The target was the UPF0235 protein IPL57_00655 from Burkholderiales.

Target sequence: MASVSEEPDLLACLTANADGCALRVQIVPNAASTGCAGFHDGALRVRVQSPPIDGRANQALLRWLTEGLGLPGRAASLLSGHSARSKRVQLDCPRAQVAIWLLTQLPPDKGKQ

Starting nanobody (VHH), numbered sequentially along the chain: QWQLVESGGGLVQAGGSLRLSCTASGFTFSNYVMGWYRQTAGNEREWVAAISSGGGTAYADSVKGRFTISRDNAKNTVYLQMNSLKPEDTAVYYCAAIGTDPRRGDQFFTYWGQGTPVTVSS

Predicted structure:
Amino acid sequence: MASVSEEPDLLACLTANADGCALRVQIVPNAASTGCAGFHDGALRVRVQSPPIDGRANQALLRWLTEGLGLPGRAASLLSGHSARSKRVQLDCPRAQVAIWLLTQLPPDKGKQ
Amino acid sequence: QWQLVESGGGLVQAGGSLRLSCTASGFTFSNYVMGWYRQTAGNEREWVAAISSGGGTAYADSVKGRFTISRDNAKNTVYLQMNSLKPEDTAVYYCAAIGTDPRRGDQFFTYWGQGTPVTVSS
């Protein structure tokens, strides 16, 4: 649902808090590999190899985030959605650093000037 | 050999405008996220704005609505248009090129320019 008449706010999935930021995630389950699948409805879509109610999917998501951001494993934890496709993740990392990393996960737009 | 060269800094009165430029060479500019950071004496560098290789943008809350980042991939140049400047925008502004290494779990790395000073007087 495109509610914005201006450029999409890629930071809509990130909310700053006292310890870093909270990230809203929507799981795309049963994928071939873990990775970014874009943004939808103010959430980061993340492909995982397991069903969303599986603890292994949560571990894969958190590991992908910490490894990509260069953080220790305990810097990412679930705030909600342990058994749901819609999850909230606490990242002990400044919102700006996470936003910049997310921008690097988007495919390049060849041919755009 | 890669380079990032900033220009356009200077002294401006509060409420005024400046346009910063950063020209890149020695790497494939269109493949990188480009960003602007700023730093005041005694403080860590603060992120200001970033633009993805595909043109998606993000801004720090303190500058949103006043600053605009853009890029011209044909000229290997990223710009920061700074409007409605305030004394608290006074800083050295740094251009950054940000990439990732997929072999290391997409950990990112940053190349920095030399910085261009901006002073906003009241």

All structures and binding outcomes described here came from computed models of the complex, not from measurements.

## Candidate 1: S53F

Ser53, in the binder's CDR2, rested against Pro108 in a target loop. With S53F, predicted binding was reduced relative to the starting design, which remained the baseline. The variant could not be placed reliably on the target, so poor accommodation of the large ring was only a possible explanation.

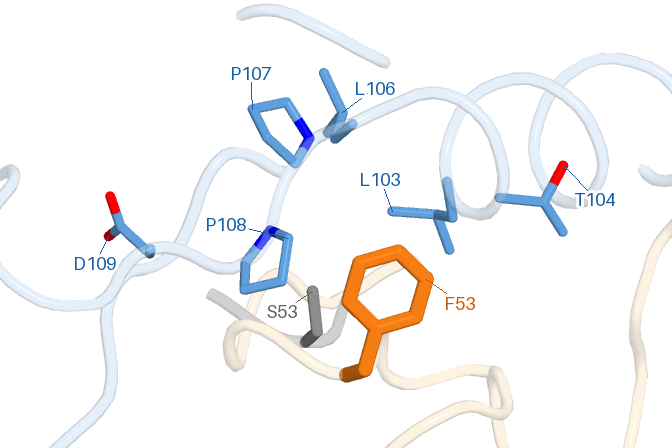
S53F, with the old side chain in gray, the new one in orange, and target Leu103, Thr104 and Leu106 through Asp109 in blue. Only one of the repeated predictions is pictured each time, with dashes for its possible hydrogen bonds; only those that persist from model to model count as bonds in the text.

## Candidate 2: Q107R

Gln107 in CDR3 grazed target Glu67, Gly68 and Gly70. Q107R left predicted binding essentially unchanged and was not kept. Arginine settled against Gly70, but the pose shifted and binder Lys64 lost its salt bridge to target Asp9, so the gain and loss may have cancelled.

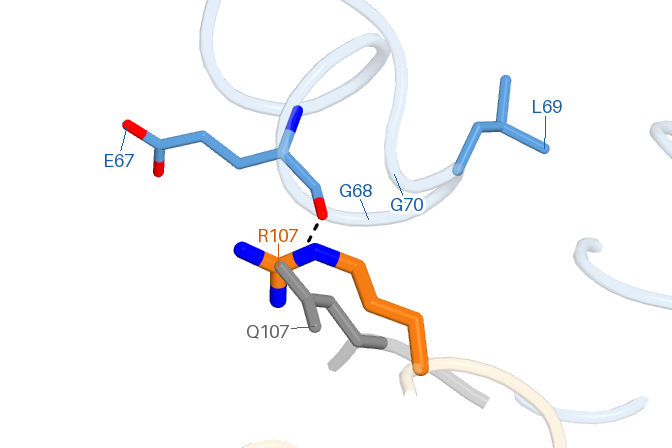
Q107R beside target Glu67, Gly68, Leu69 and Gly70.

## Candidate 3: V33I

V33I added one carbon to a CDR1 side chain that lay against Leu103 and Thr104 on a target helix. The substitution was predicted to destabilize the complex, and valine stayed. No dependable binding arrangement emerged. Since both residues are nonpolar and beta-branched, a shortage of room seemed the likeliest cause.

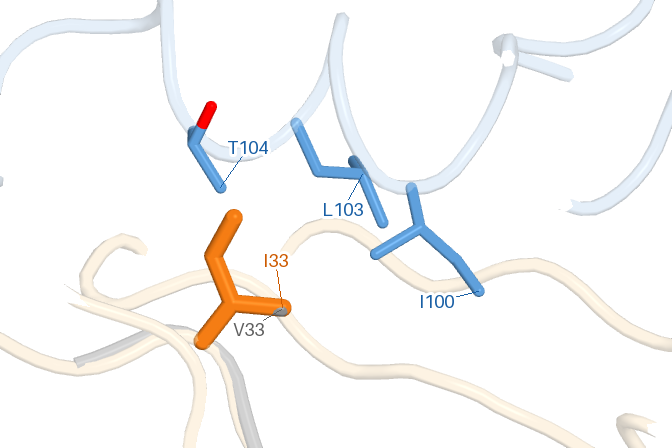
V33I laid onto the baseline pose, with target Ile100, Leu103 and Thr104.

## Candidate 4: G54I

Gly54 in CDR2 made only glancing contact with target Asp109. G54I was expected to have little effect on affinity, and the baseline stood. Isoleucine merely brushed target Pro107, suggesting that little of its added nonpolar surface was buried.

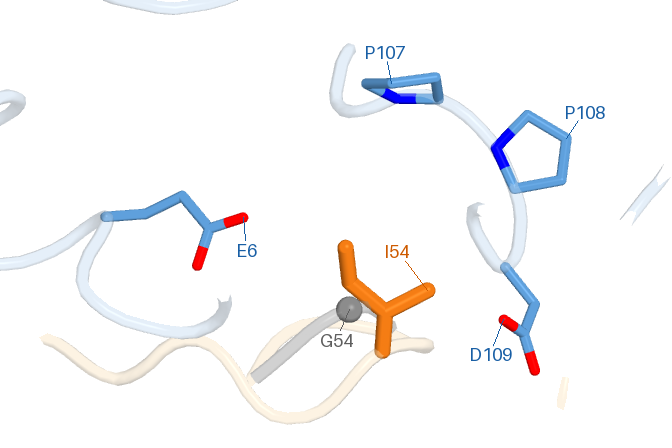
G54I with target Glu6, Pro107, Pro108 and Asp109.

## Candidate 5: A58K

A58K put a long, positively charged side chain in CDR2, where alanine had met target Leu11. It was predicted to impair binding and was dropped. The modelled pose was too uncertain to reveal new contacts, but stripping water from a charge beside a leucine would plausibly be costly.

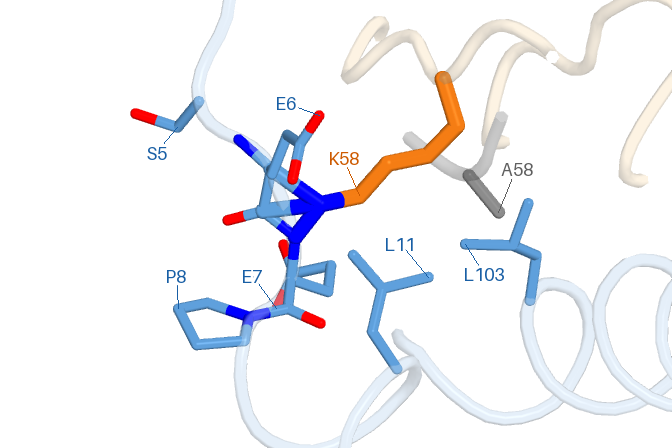
A58K with target Ser5 through Pro8, Leu11 and Leu103.

## Candidate 6: F108M

Phe108 in CDR3 leaned on the helical target residues Gln97 and Trp101. F108M was predicted to stabilize the complex, and this candidate became the baseline. Methionine retained both partners and also reached target Ile100. Its flexible, unbranched side chain probably followed the helix surface more closely than a rigid ring could.

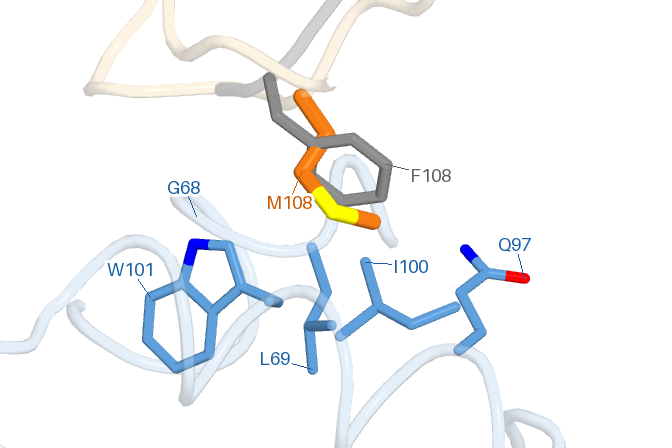
F108M among target Gly68, Leu69, Gln97, Ile100 and Trp101.

## Candidate 7: A50T

Ala50 in CDR2 had only faint contact with target Leu103. Predicted binding was sharply reduced by A50T, so alanine was retained. The variant's placement was unreliable, leaving the cause open. A lightly contacting residue can still occupy a tight space, and branched threonine may have been too large for this one.

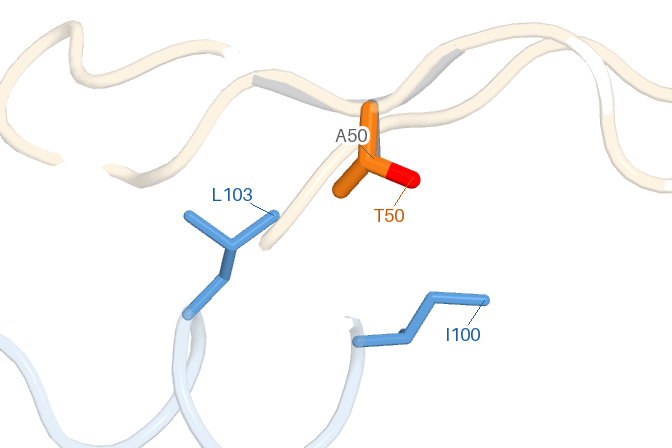
A50T superimposed on the baseline pose, with target Ile100 and Leu103.

## Candidate 8: G56V

Gly56 in CDR2 skimmed target Glu7 and Leu103. G56V was expected to enhance affinity and was carried forward alongside F108M. Valine nestled against target Pro8, Leu103 and Leu106. Supplying a nonpolar side chain to this patch may have helped, as may restricting the backbone freedom that glycine allows.

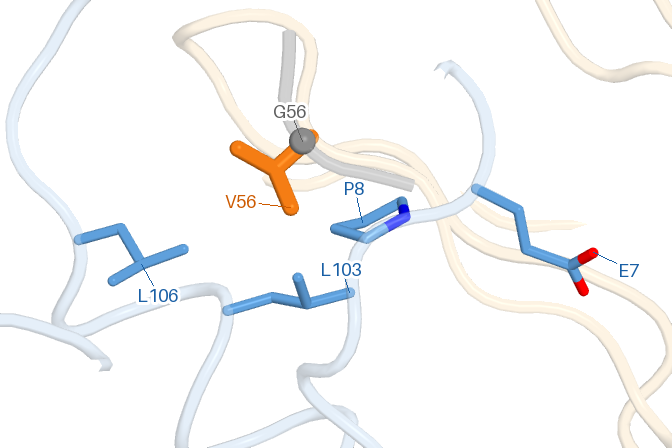
G56V with target Glu7, Pro8, Leu103 and Leu106.

## Candidate 9: A58I

In the current baseline, binder Ala58 only just reached target Leu103. A58I was predicted to improve binding, making F108M+G56V+A58I the baseline. Isoleucine engaged target Leu10, Leu11, Ala99 and Leu103, while binder Met108 regained a contact with target Gln97. The branched hydrocarbon apparently filled a nonpolar patch spanning two helices, which suggested that lysine's difficulty here had been charge or shape more than size.

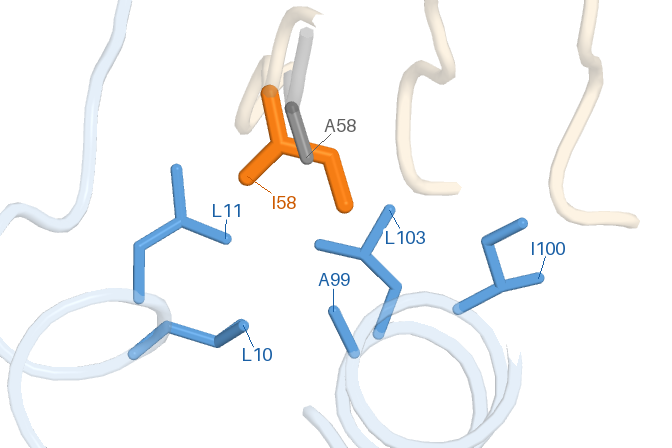
A58I among target Leu10, Leu11, Ala99, Ile100 and Leu103.

## Candidate 10: A50Y

A50Y introduced an aromatic ring where binder Ala50 lightly touched target Ile100 and Leu103. It was predicted to destabilize the complex severely and was discarded.

Tyrosine pressed against both residues. Binder Ile51 also gained contact with target Val4, and binder Gly55 formed a backbone hydrogen bond with target Ser5. However, binder Trp47 lost target Ile100, binder Ile58 lost target Ala99, and the backbone hydrogen bond between binder Met108 and target Gly68 disappeared. Together with A50T, this suggested that bulk at position 50 disturbed the fit of the surrounding interface.

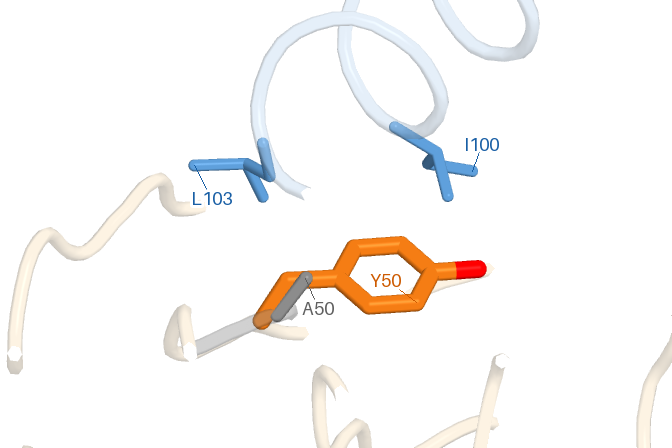
A50Y beside target Ile100 and Leu103.

## Candidate 11: S30I

Ser30 in CDR1 had marginal contact with target Lys110. Predicted binding was about the same with S30I, which was not adopted. The new side chain found no consistent partner, probably because it lay at the rim of the interface. Binder Ile58 picked up a contact with target Ile100 without evident benefit.

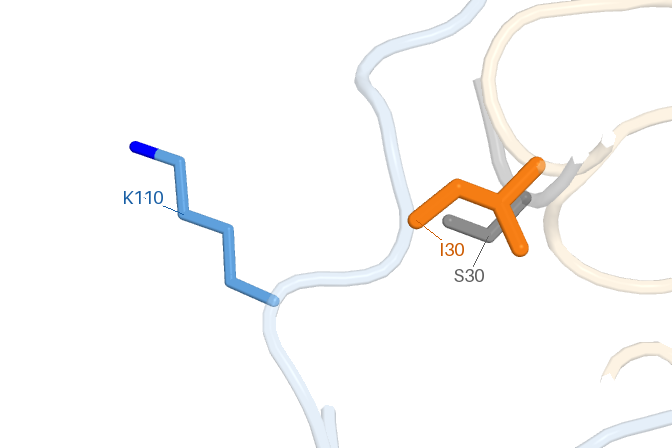
S30I with target Lys110.

## Candidate 12: S52D

Ser52 in CDR2 sat against target Leu103. S52D was expected to reduce affinity, so serine stayed. Aspartate met the same leucine, and the contacts alone did not explain the result. One possibility was the cost of holding a carboxylate against a nonpolar surface.

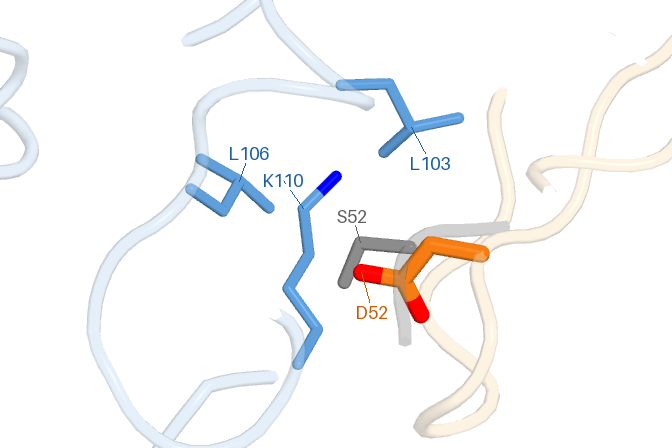
S52D with target Leu103, Leu106 and Lys110.

## Candidate 13: V56A

V56A trimmed the CDR2 valine, which by then contacted target Glu7, Leu103 and Leu106. No clear change in binding was predicted, and the baseline kept valine. Alanine made only light contact with those residues and target Ser5. The earlier advantage over glycine therefore seemed to depend on having at least a small side chain, or a less flexible backbone, more than on valine's fuller packing.

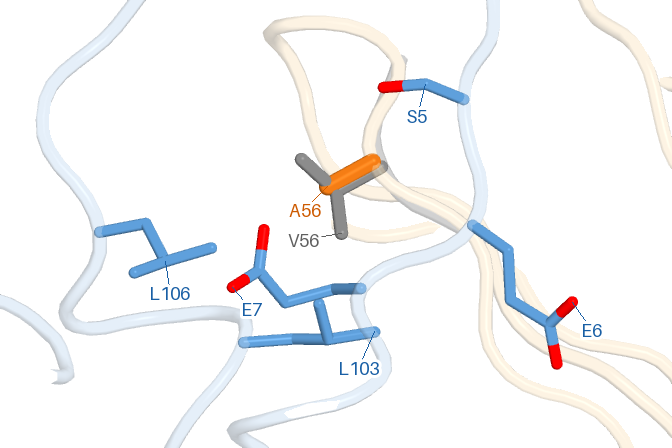
V56A with target Ser5, Glu6, Glu7, Leu103 and Leu106.

## Candidate 14: S52W

S52W exchanged the binder's small serine next to target Leu103 for tryptophan. This was predicted to impair binding and was set aside. The indole touched target Leu103, Leu106 and Pro107, so wider contact did not translate into a better model. With aspartate also disfavored, the site appeared to suit a small, uncharged residue.

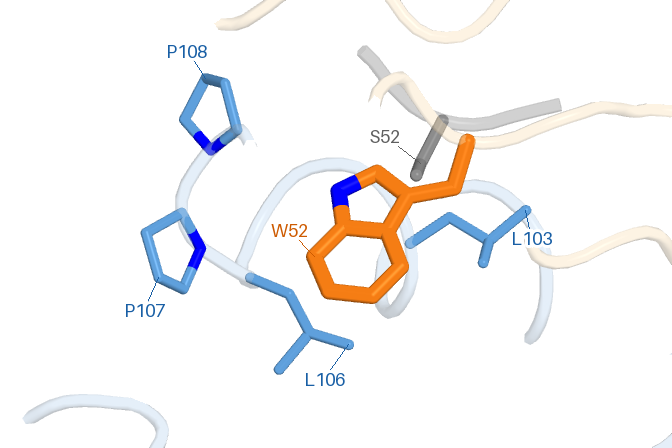
S52W beside target Leu103, Leu106, Pro107 and Pro108.

## Candidate 15: I98Y

Ile98 in CDR3 formed a hydrophobic contact with target Ile100. With I98Y, predicted binding was reduced, and isoleucine was retained. Tyrosine preserved that contact, but binder Met108 came away from target Gln97. The larger ring may have altered how the rest of CDR3 sat on the helix.

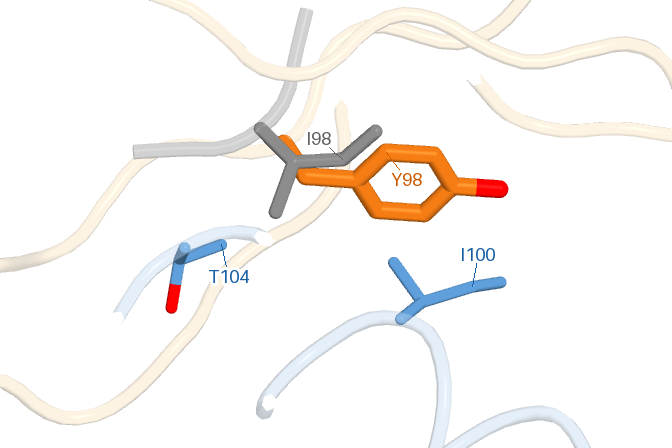
I98Y with target Ile100 and Thr104.

## Candidate 16: D106F

Asp106 in CDR3 lay just within reach of target Gly68, Trp101 and Gln105. D106F was predicted to leave the stability of the complex much as it was, and the baseline held. Phenylalanine only grazed Gly68 and Trp101, apparently finding no pocket for its ring.

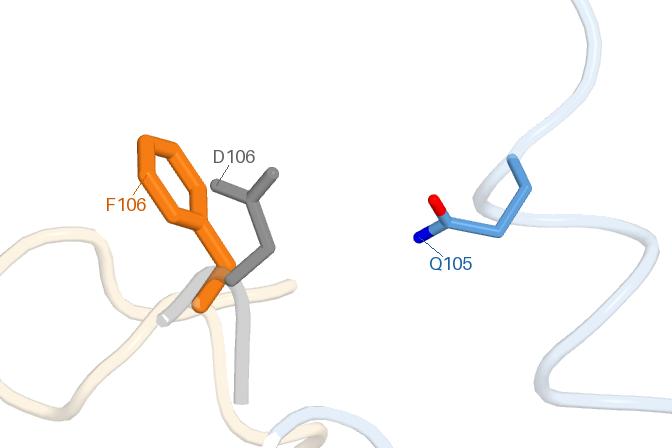
D106F with target Gln105.

## Candidate 17: D106G

D106G removed the side chain of the same binder aspartate, which loosely bordered target Gly68, Trp101 and Gln105. Predicted binding was improved, and the substitution joined the baseline. Glycine's faint contacts with target Glu67, Gly68 and Trp101 offered no clear explanation. Phenylalanine had also removed the charge without benefit, so glycine's small size or backbone freedom was the more plausible cause.

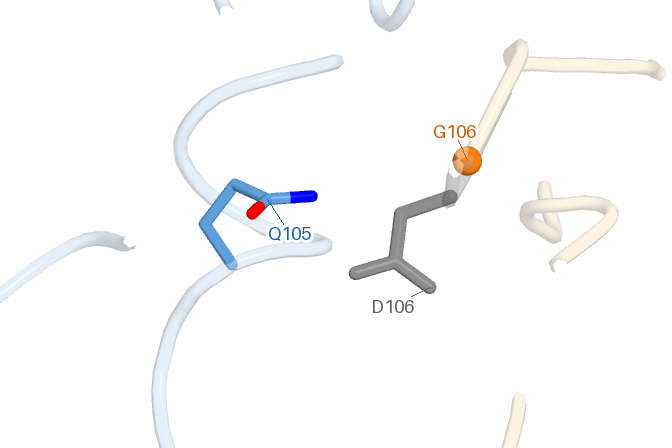
D106G with target Gln105.

## Candidate 18: G54Y

Binder Gly54 brushed the target loop at Pro107, Pro108 and Asp109. G54Y was expected to leave affinity roughly unchanged and was not carried forward. Tyrosine did rest on Pro108, a common pairing for an aromatic ring. As with isoleucine here, the site may have been too exposed for extra surface to matter.

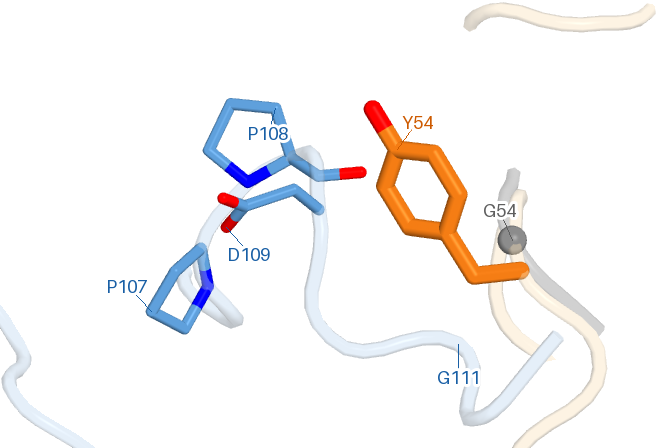
G54Y with target Pro107, Pro108, Asp109 and Gly111.

## Candidate 19: I51V

I51V shortened a CDR2 residue that scarcely reached target Leu103. Predicted binding was effectively unchanged, and isoleucine stayed. Valine made the same slight contact, suggesting that the deleted carbon contributed little to the interface.

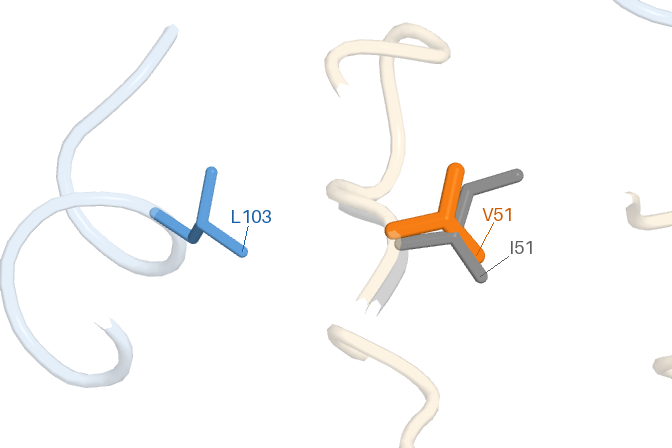
I51V beside target Leu103.

## The resulting design and the target's preferences

The best design in the series was candidate 17, carrying G56V+A58I+D106G+F108M. Its predicted binding was greatly improved over the start, and its interface was modelled with confidence.

Final sequence: QWQLVESGGGLVQAGGSLRLSCTASGFTFSNYVMGWYRQTAGNEREWVAAISSGGVTIYADSVKGRFTISRDNAKNTVYLQMNSLKPEDTAVYYCAAIGTDPRRGGQMFTYWGQGTPVTVSS

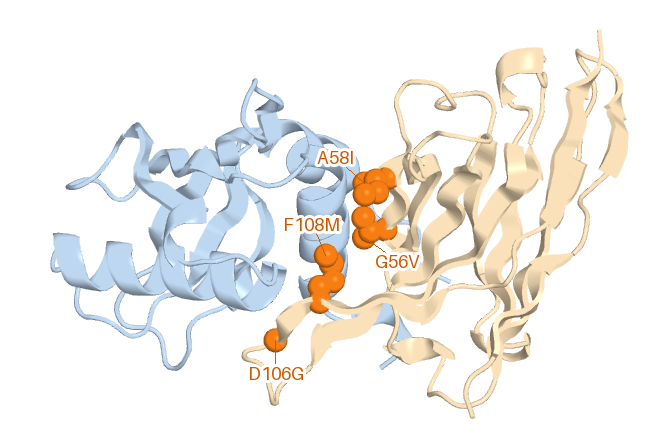
The whole final complex, with the target in pale blue, the binder in pale orange and the side chains that differ from the start as orange spheres.

The modelled interface centered on the target helix bearing Ile100 and Leu103. Binder Val33, Ser52, Val56 and Ile58 surrounded target Leu103, with Ile58 extending to target Leu11 and Ala99. The framework residue Trp47 joined binder Ile98 and Met108 around target Ile100, while binder Thr100 met target Thr104. Met108 also contacted target Gln97 and Trp101 and formed a backbone hydrogen bond with target Gly68, and neighboring binder Gln107 lay against target Gly70.

The predictions favored nonpolar binder side chains matched to the available space: isoleucine at 58, flexible methionine at 108, and valine or alanine at 56. They also favored glycine at 106, alanine at 50 and small, neutral serine at 52. The substitutions tested at 30, 51, 54 and 107 made little difference. The changes to avoid, on these predictions, were charge beside the target's leucines, as with binder Asp52 or Lys58, and added bulk at binder positions 33, 52, 53, 98 and above all 50.